The target is a TonB C-terminal domain-containing protein from an unclassified Lysobacter. The site is a largely hydrophobic patch of strands and adjoining loops, approached by a 68-residue minibinder. All structures are computed, and every change in binding is a model's prediction about the interface rather than a measurement.

Target sequence: MTSPVSLPSLRIVAATVALCASLAACKKPAEEPIIRSTEPLAVSTPPPTYPMELGCEDIGGTAVLKVVIGVEGKPTDIRIVQTSKTKQLDDAAVAAVRGWTFRAATRAGKPTPVSIQVPVTFAPPAVRPESCFVYDEEKKNKL

Starting binder: NFDKFKFKSPEARRKFEEAMKLAGPTSPAGINVAIRMQALMEELGDDISQEERERKFQEFYDKYIANQ

Predicted starting complex, target first:
């Protein structure tokens, strides 16, 4: 009757479980410092002027602009990172964004410049405006 | 540009399409959705699983889209 002393093998299993528990404590692969930061917030974004000639020709597109938002909430640098494939639309997009206003981004409560990318889409109206009649007459006279 | 949001779940795809529609206009609300989606894209690593991407997007949706 010496059977009750087989407990040592159970402790090896317990050590294995403890090792698995320490692996669970490694759940912090994203242990980045907690940064008290806020993203910029668009406040006023007046729409771009759609060039009538392009709208009447059913010419649209999307320009993607890289915009640096300064500490005063104003665009301080504007660059085209994806052209609409039409220079007049690209120029209209840049002109519009110059007039936009934002609440500045913050880092640790301090206003900080940040770069964002904004799409500006020009979609021709589904129903052609009647003002395009004047454009059609002018085009016909040039031919 | 939102390649990390190509979800297999039909519900996640529908929510992504809703977010994209809200981000389309050049209004302040639309631009702010686009800014937040871009920030989420930058937060997501390339080796994050599909399930983790859907979970992170669901958190974004609940915070910025569902409270419209």
């Amino acid at each position: 009757m010496t059977s009750p002393v087989s407990l040592p093998s159970l402790r090896i299993v317990a050590a294995t479980v403890a090792l698995c528990a320490s692996l669970a404590a490694c759940k912090k692969p994203a242990e980045e410092p907690i940064i008290r930061s806020t993203e910029p917030l668009a406040v006023s974004t007046p729409p771009p002027t759609y060039p009538m000639e392009l709208g009447c020709e059913d010419i649209g597109g999307t320009a993607v602009l890289k915009v640096v938002i300064g500490v005063e909430g104003k665009p301080t640098d504007i660059r085209i990172v994806q052209t609409s494939k039409t220079k007049q639309l690209d120029d209209a997009a840049v002109a519009a964004v110059r007039g936009w206003t934002f609440r500045a981004a913050t880092r640790a409560g301090k206003p900080t410049p940040v770069s964002i990318q904004v799409p500006v889409t020009f979609a021709p109206p589904a129903v052609r405006p009647e003002s395009c009649f004047v454009y059609d007459e002018e085009k016909k006279n040039k031919l | 540009n939102f390649d990390k949001f190509k979800f297999k779940s039909p519900e996640a795809r529908r929510k992504f399409e809703e977010a994209m529609k809200l981000a389309g206009p050049t209004s302040p609300a639309g631009i702010n959705v686009a800014i937040r989606m871009q920030a989420l894209m930058e937060e997501l690593g390339d080796d994050i699983s599909q399930e983790e991407r859907e979970r992170k997007f669901q958190e974004f949706y609940d915070k910025y889209i569902a409270n419209q």

Initially, the binder's second helix supplies most contacts, with Pro28, Ile31, Asn32 and Ile35 lying along target residues 40–45 and reaching Trp100, Phe102, Ile116 and Val118. Each mutant is built from the current lead and compared with it.

## Mutant 1: P28M

P28M leaves predicted binding about the same. Binder Pro28 packs against target Ala42, Val43 and Thr45, and the flexible methionine keeps the first two. Small gains and losses elsewhere appear to cancel, and the lead is unchanged.

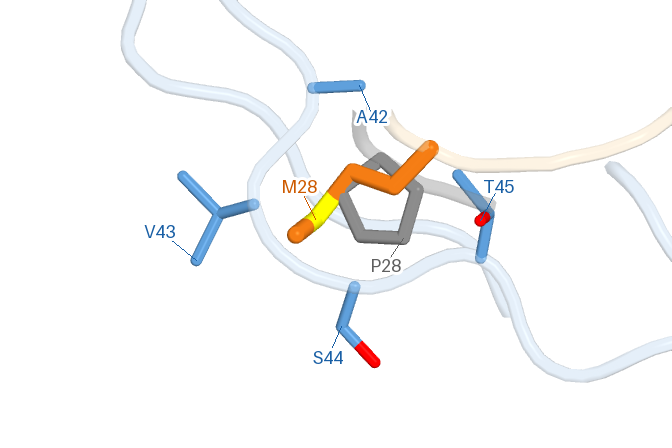
P28M beside target Ala42, Val43, Ser44 and Thr45, with the old side chain gray, the new one orange and target residues blue. Only one of the repeated predictions is pictured each time, with dashes for its possible hydrogen bonds; a bond that most other predictions lack is treated as absent in the text.

## Mutant 2: P28E

In the model, P28E keeps affinity essentially unchanged. Glutamate gives up target Ala42, lies against Val43, Ser44 and Thr45, and adds a hydrogen bond from its backbone to Thr45. The position seems to tolerate charge without profiting from it, so proline stays.

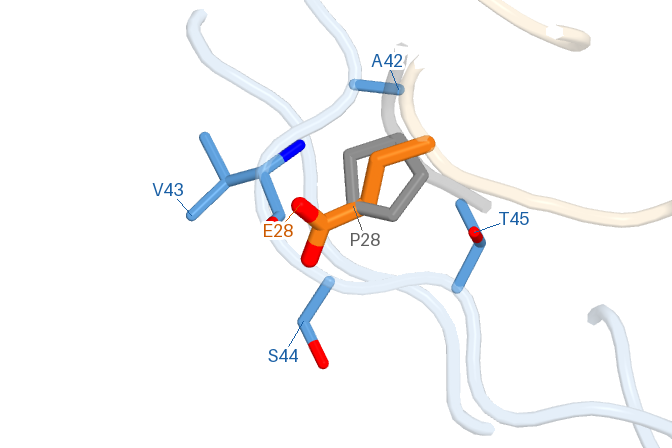
P28E with target Ala42, Val43, Ser44 and Thr45.

## Mutant 3: I31W+A34F+I35M

Under I31W+A34F+I35M, the predicted interaction is strongly disfavoured. Binder Ile31 had rested on target Ala42, Trp100 and Val118, and Ile35 on Pro40, Phe102 and Ile116, while Ala34 had no stable contact. The mutant cannot be placed reliably. Two added aromatic rings may overcrowd this helix face, but no single mutation can be blamed.

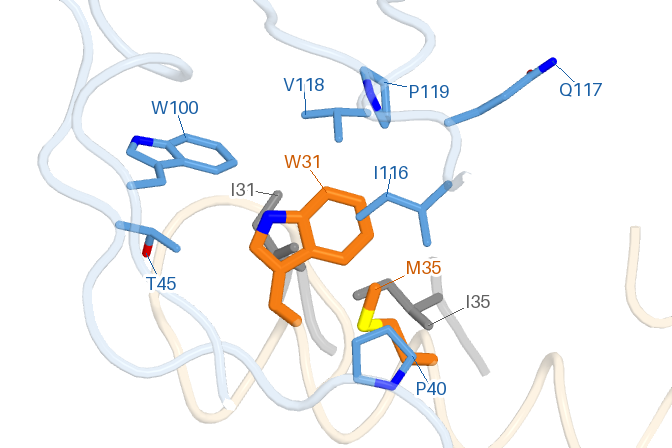
I31W and I35M with target residues including Pro40, Trp100, Ile116 and Val118.

## Mutant 4: T26G

With T26G in place, the binder is expected to bind worse. Thr26, in the loop before the second helix, packs against target Trp100. Glycine loses that contact, which binder Pro25 picks up. Removing the side chain may leave the loop too flexible.

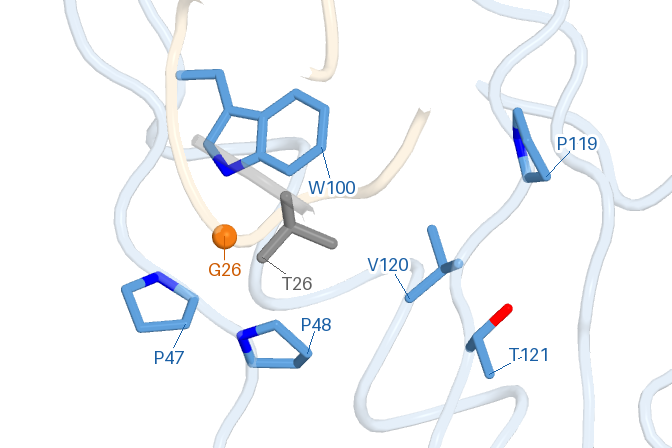
T26G with target residues including Pro47, Pro48, Trp100 and Thr121.

## Mutant 5: T26S

Swapped into the current lead, T26S boosts predicted binding. Serine also loses target Trp100, so that loss alone cannot explain the glycine result. The binder shifts: its Ala34, Ile35 and Gln38 gain target Pro119, Val118 and Val64, respectively, while some packing on Ala42 and Pro40 disappears. A small side chain that keeps the hydroxyl may allow this reseating without loosening the loop. This mutant becomes the current lead.

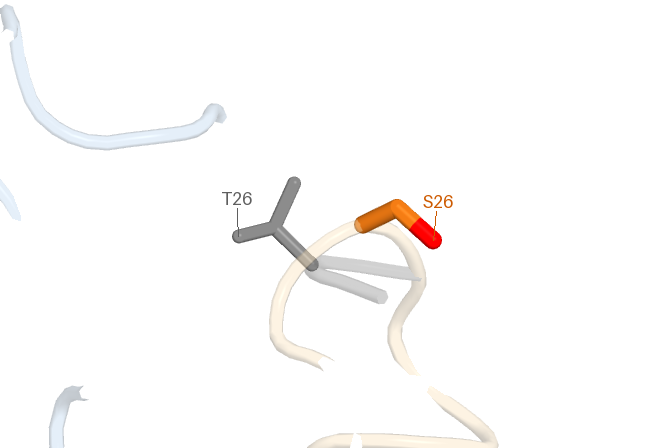
T26S, with the old binder laid onto the new pose and no target residue close enough to draw.

## Mutant 6: S27T

The S27T mutant shows reduced binding in the prediction. Either side chain only grazes target Thr45. Binder Ser26 gains a backbone hydrogen bond to Thr45 and Ile31 regains Ala42, but Gln38 loses its hydrogen bond to target Gln117, which may outweigh both. The lead is retained.

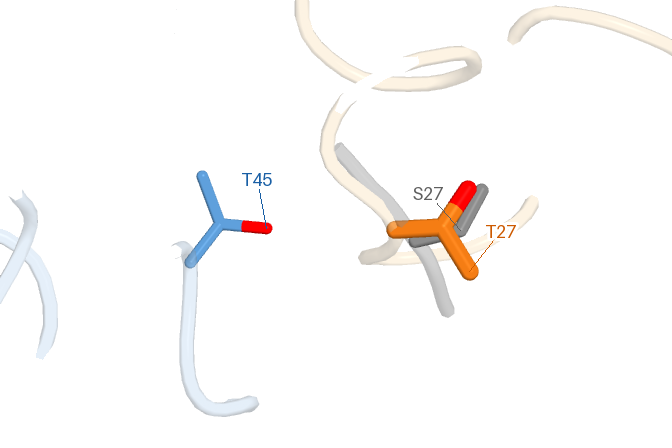
S27T next to target Thr45.

## Mutant 7: I48P

I48P is predicted to hurt binding. Neither residue at this binder loop position holds a contact with the target, yet binder Tyr64 loses its hydrogen bond to target Glu39. Proline may constrain the loop and disturb the third helix, which carries Tyr64.

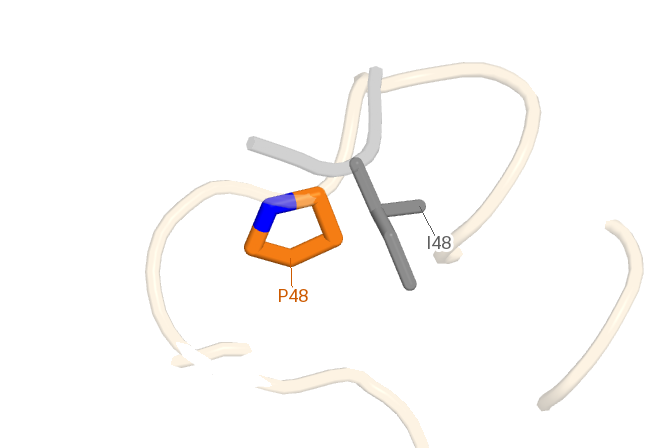
I48P, with the old binder laid onto the new pose and no target residue close enough to draw.

## Mutant 8: P25V+P28E+Y64F

P25V+P28E+Y64F sharply lowers computed affinity. Valine loses the light contact of Pro25 with target Thr121, while Glu28 hydrogen-bonds to Thr45. Phenylalanine lacks the hydroxyl that linked Tyr64 to target Glu39, and as the binder shifts, its Arg36 also loses a salt bridge to Glu39. P28E was neutral in the starting design, so suspicion falls on the other two mutations, though neither is isolated.

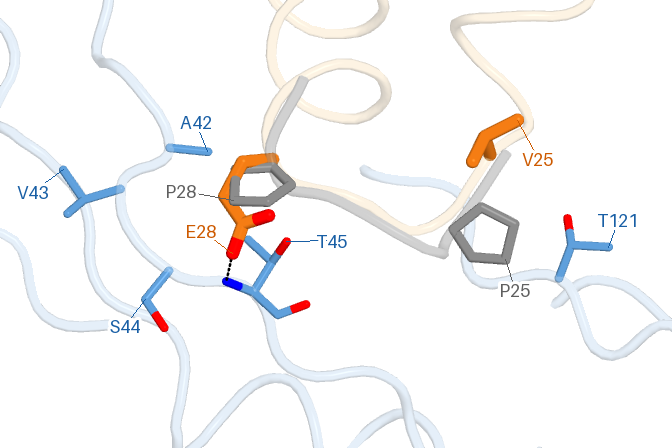
P28E and P25V with target Ala42, Val43, Ser44, Thr45 and Thr121.

## Mutant 9: F2L+P28L+Y64F

For F2L+P28L+Y64F, the modelled interaction is strongly disfavoured. Leu2 loses a marginal contact with target Pro119, Leu28 adds packing on Ala42, and Phe64 again cannot bond to Glu39. The binder moves, taking its Ala34 off target Pro119 and its Ile35 off Val118. Y64F is shared with the previous mutant, which suggests, without proving, that the hydroxyl matters in this lead.

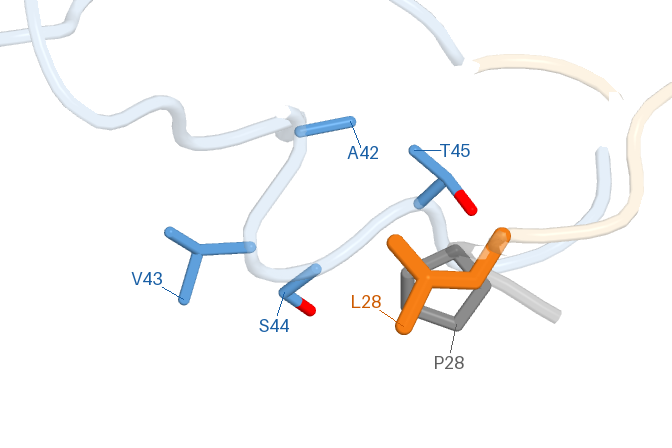
P28L with target Ala42, Val43, Ser44 and Thr45.

## Mutant 10: N32V+R36K+E42K

Carrying N32V+R36K+E42K, the binder is expected to bind far worse. Asn32 had packed on target Leu41 and Ala42 and hydrogen-bonded to the Ala42 backbone, and valine keeps none of this. Lys36 preserves the salt bridge to target Glu39, but Lys42 loses the bond that Glu42 made to Gln117. The binder docks differently, plausibly because two polar anchors vanish together.

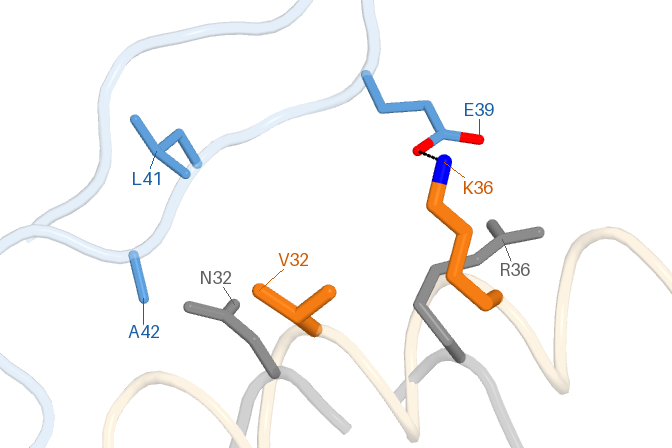
R36K and N32V with target Glu39, Leu41 and Ala42.

## Mutant 11: M41L

Introduced into the current lead, M41L greatly impairs predicted binding. Neither side chain at this second-helix position makes a stable target contact, so the contacts offer no explanation. Branched leucine might fit poorly within the binder itself.

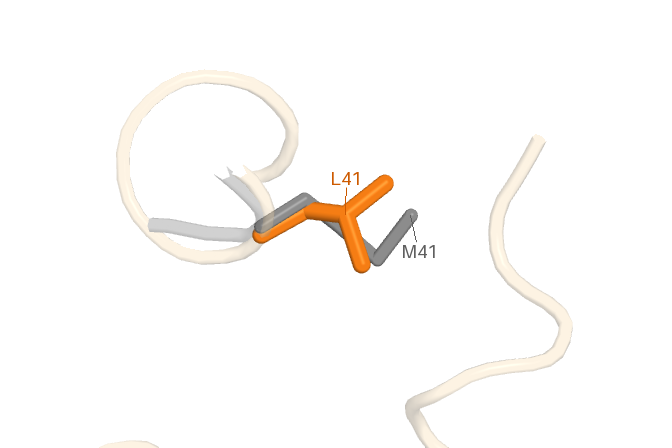
M41L, with the old binder laid onto the new pose and no target residue close enough to draw.

## Mutant 12: F2Y+A34I+Q58E

The F2Y+A34I+Q58E mutant shows much reduced computed binding. Tyr2 loses the slight contact with target Pro119, Ile34 packs on Pro119 as alanine did, and position 58 stays off the interface. The binder shifts, its Ile35 leaving target Val118 and its Gln38 leaving Val64 and the bond to Gln117. Bulk at position 34 may push the helix off this strand, although the mutations are not separated.

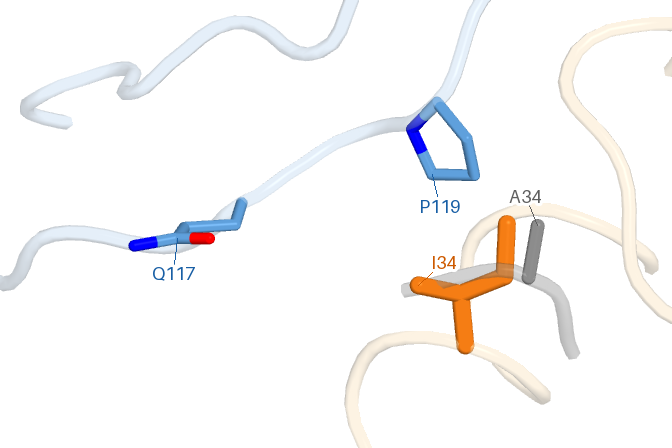
A34I with target Gln117 and Pro119.

## Mutant 13: P28F

P28F is predicted to hurt binding severely. In the current lead, binder Pro28 touches only target Val43, and with phenylalanine no dependable binding arrangement emerges. A rigid ring may not fit where flexible methionine and glutamate were tolerated in the starting design.

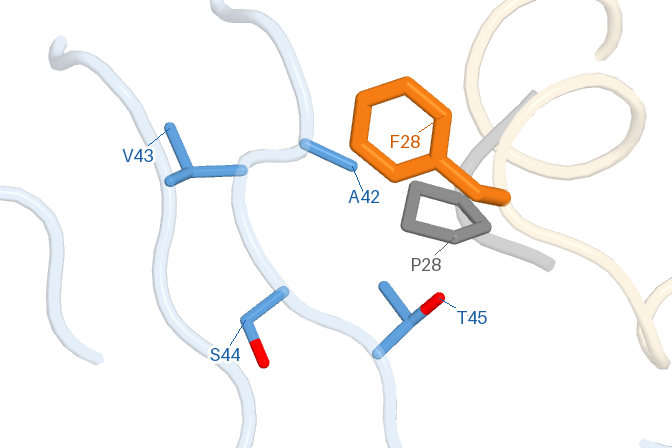
P28F with target Ala42, Val43, Ser44 and Thr45.

## Mutant 14: S27T+I31A+E42D

S27T+I31A+E42D raises predicted affinity. The Thr27 backbone now hydrogen-bonds to target Thr45. Ala31 only brushes Ala42, Thr45 and Trp100, where isoleucine packed on the latter two, and the shorter Asp42 lets go of Gln117. The binder shifts, bringing its Phe2 onto target Gln117 and its Met20 and Ala23 onto Pro119.

Less bulk at position 31 may let the first helix approach. However, S27T alone was unfavourable and the other mutations are not isolated, so the gain belongs to the combination. It becomes the current lead.

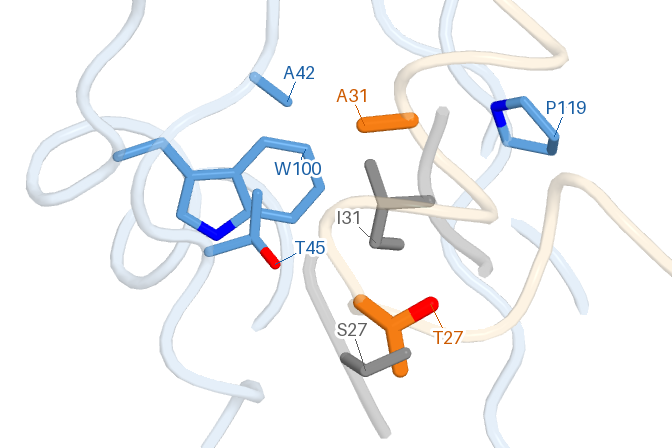
I31A and S27T with target Ala42, Thr45, Trp100 and Pro119.

## Mutant 15: R53M

Under R53M, the predicted interaction is disfavoured. This third-helix position makes no stable target contact before or after, and binder Phe2 even gains target Val64. The contacts do not account for the decline, and arginine stays.

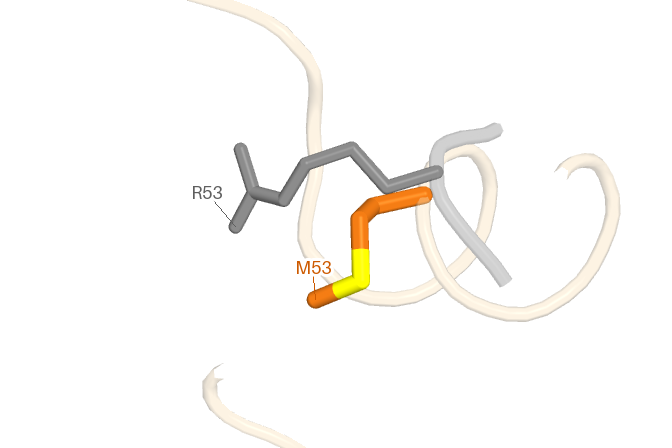
R53M, with no target residue close enough to draw.

## Mutant 16: R36A+M41L+R53M

With R36A+M41L+R53M, the binder is expected to bind much worse. Ala36 cannot form the salt bridge to target Glu39, Leu41 loses a faint contact with Gln117, and position 53 remains uninvolved. Binder Gly24 and Ser26 also lose backbone hydrogen bonds to target Thr121 and Thr45. M41L and R53M were each unfavourable alone, so the salt bridge's share is unknown.

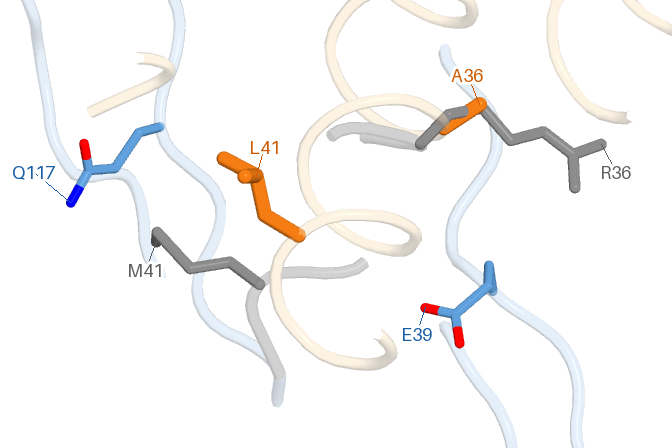
R36A and M41L with target Glu39 and Gln117.

## Final design and target preferences

The best design is mutant 14, which carries T26S+S27T+I31A+E42D. It has a confidently modelled interface and is predicted to bind far better than the starting binder.

Final binder: NFDKFKFKSPEARRKFEEAMKLAGPSTPAGANVAIRMQALMDELGDDISQEERERKFQEFYDKYIANQ

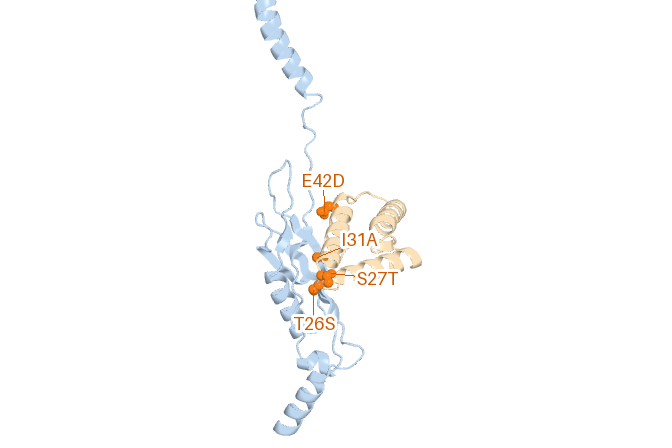
The final complex, with the target pale blue, the binder pale orange and the side chains that differ from the start as orange spheres.

The predictions favour a close-fitting hydrophobic helix face bordered by polar anchors. Binder Ile35 supplies an aliphatic centre against target Pro40, Leu41, Phe102 and Ile116, while Met20 and Ala23 cover Pro119. The amides of binder Asn32 and Gln38 bond to the backbones of target Ala42 and Gln117, and the positive Arg36 pairs with Glu39. Backbone bonds tie binder Gly24 to target Thr121, and Ser26 and Thr27 to Thr45.

Serine is preferred at binder position 26, and alanines at 31 and 34 accompany the best fit. The predictions argue against glycine at 26, phenylalanine at 28, proline at 48 and combinations that add bulk at 31 or 34. They also favour keeping Met41, Arg53 and, less certainly, Tyr64, although none is a main contact in the final complex.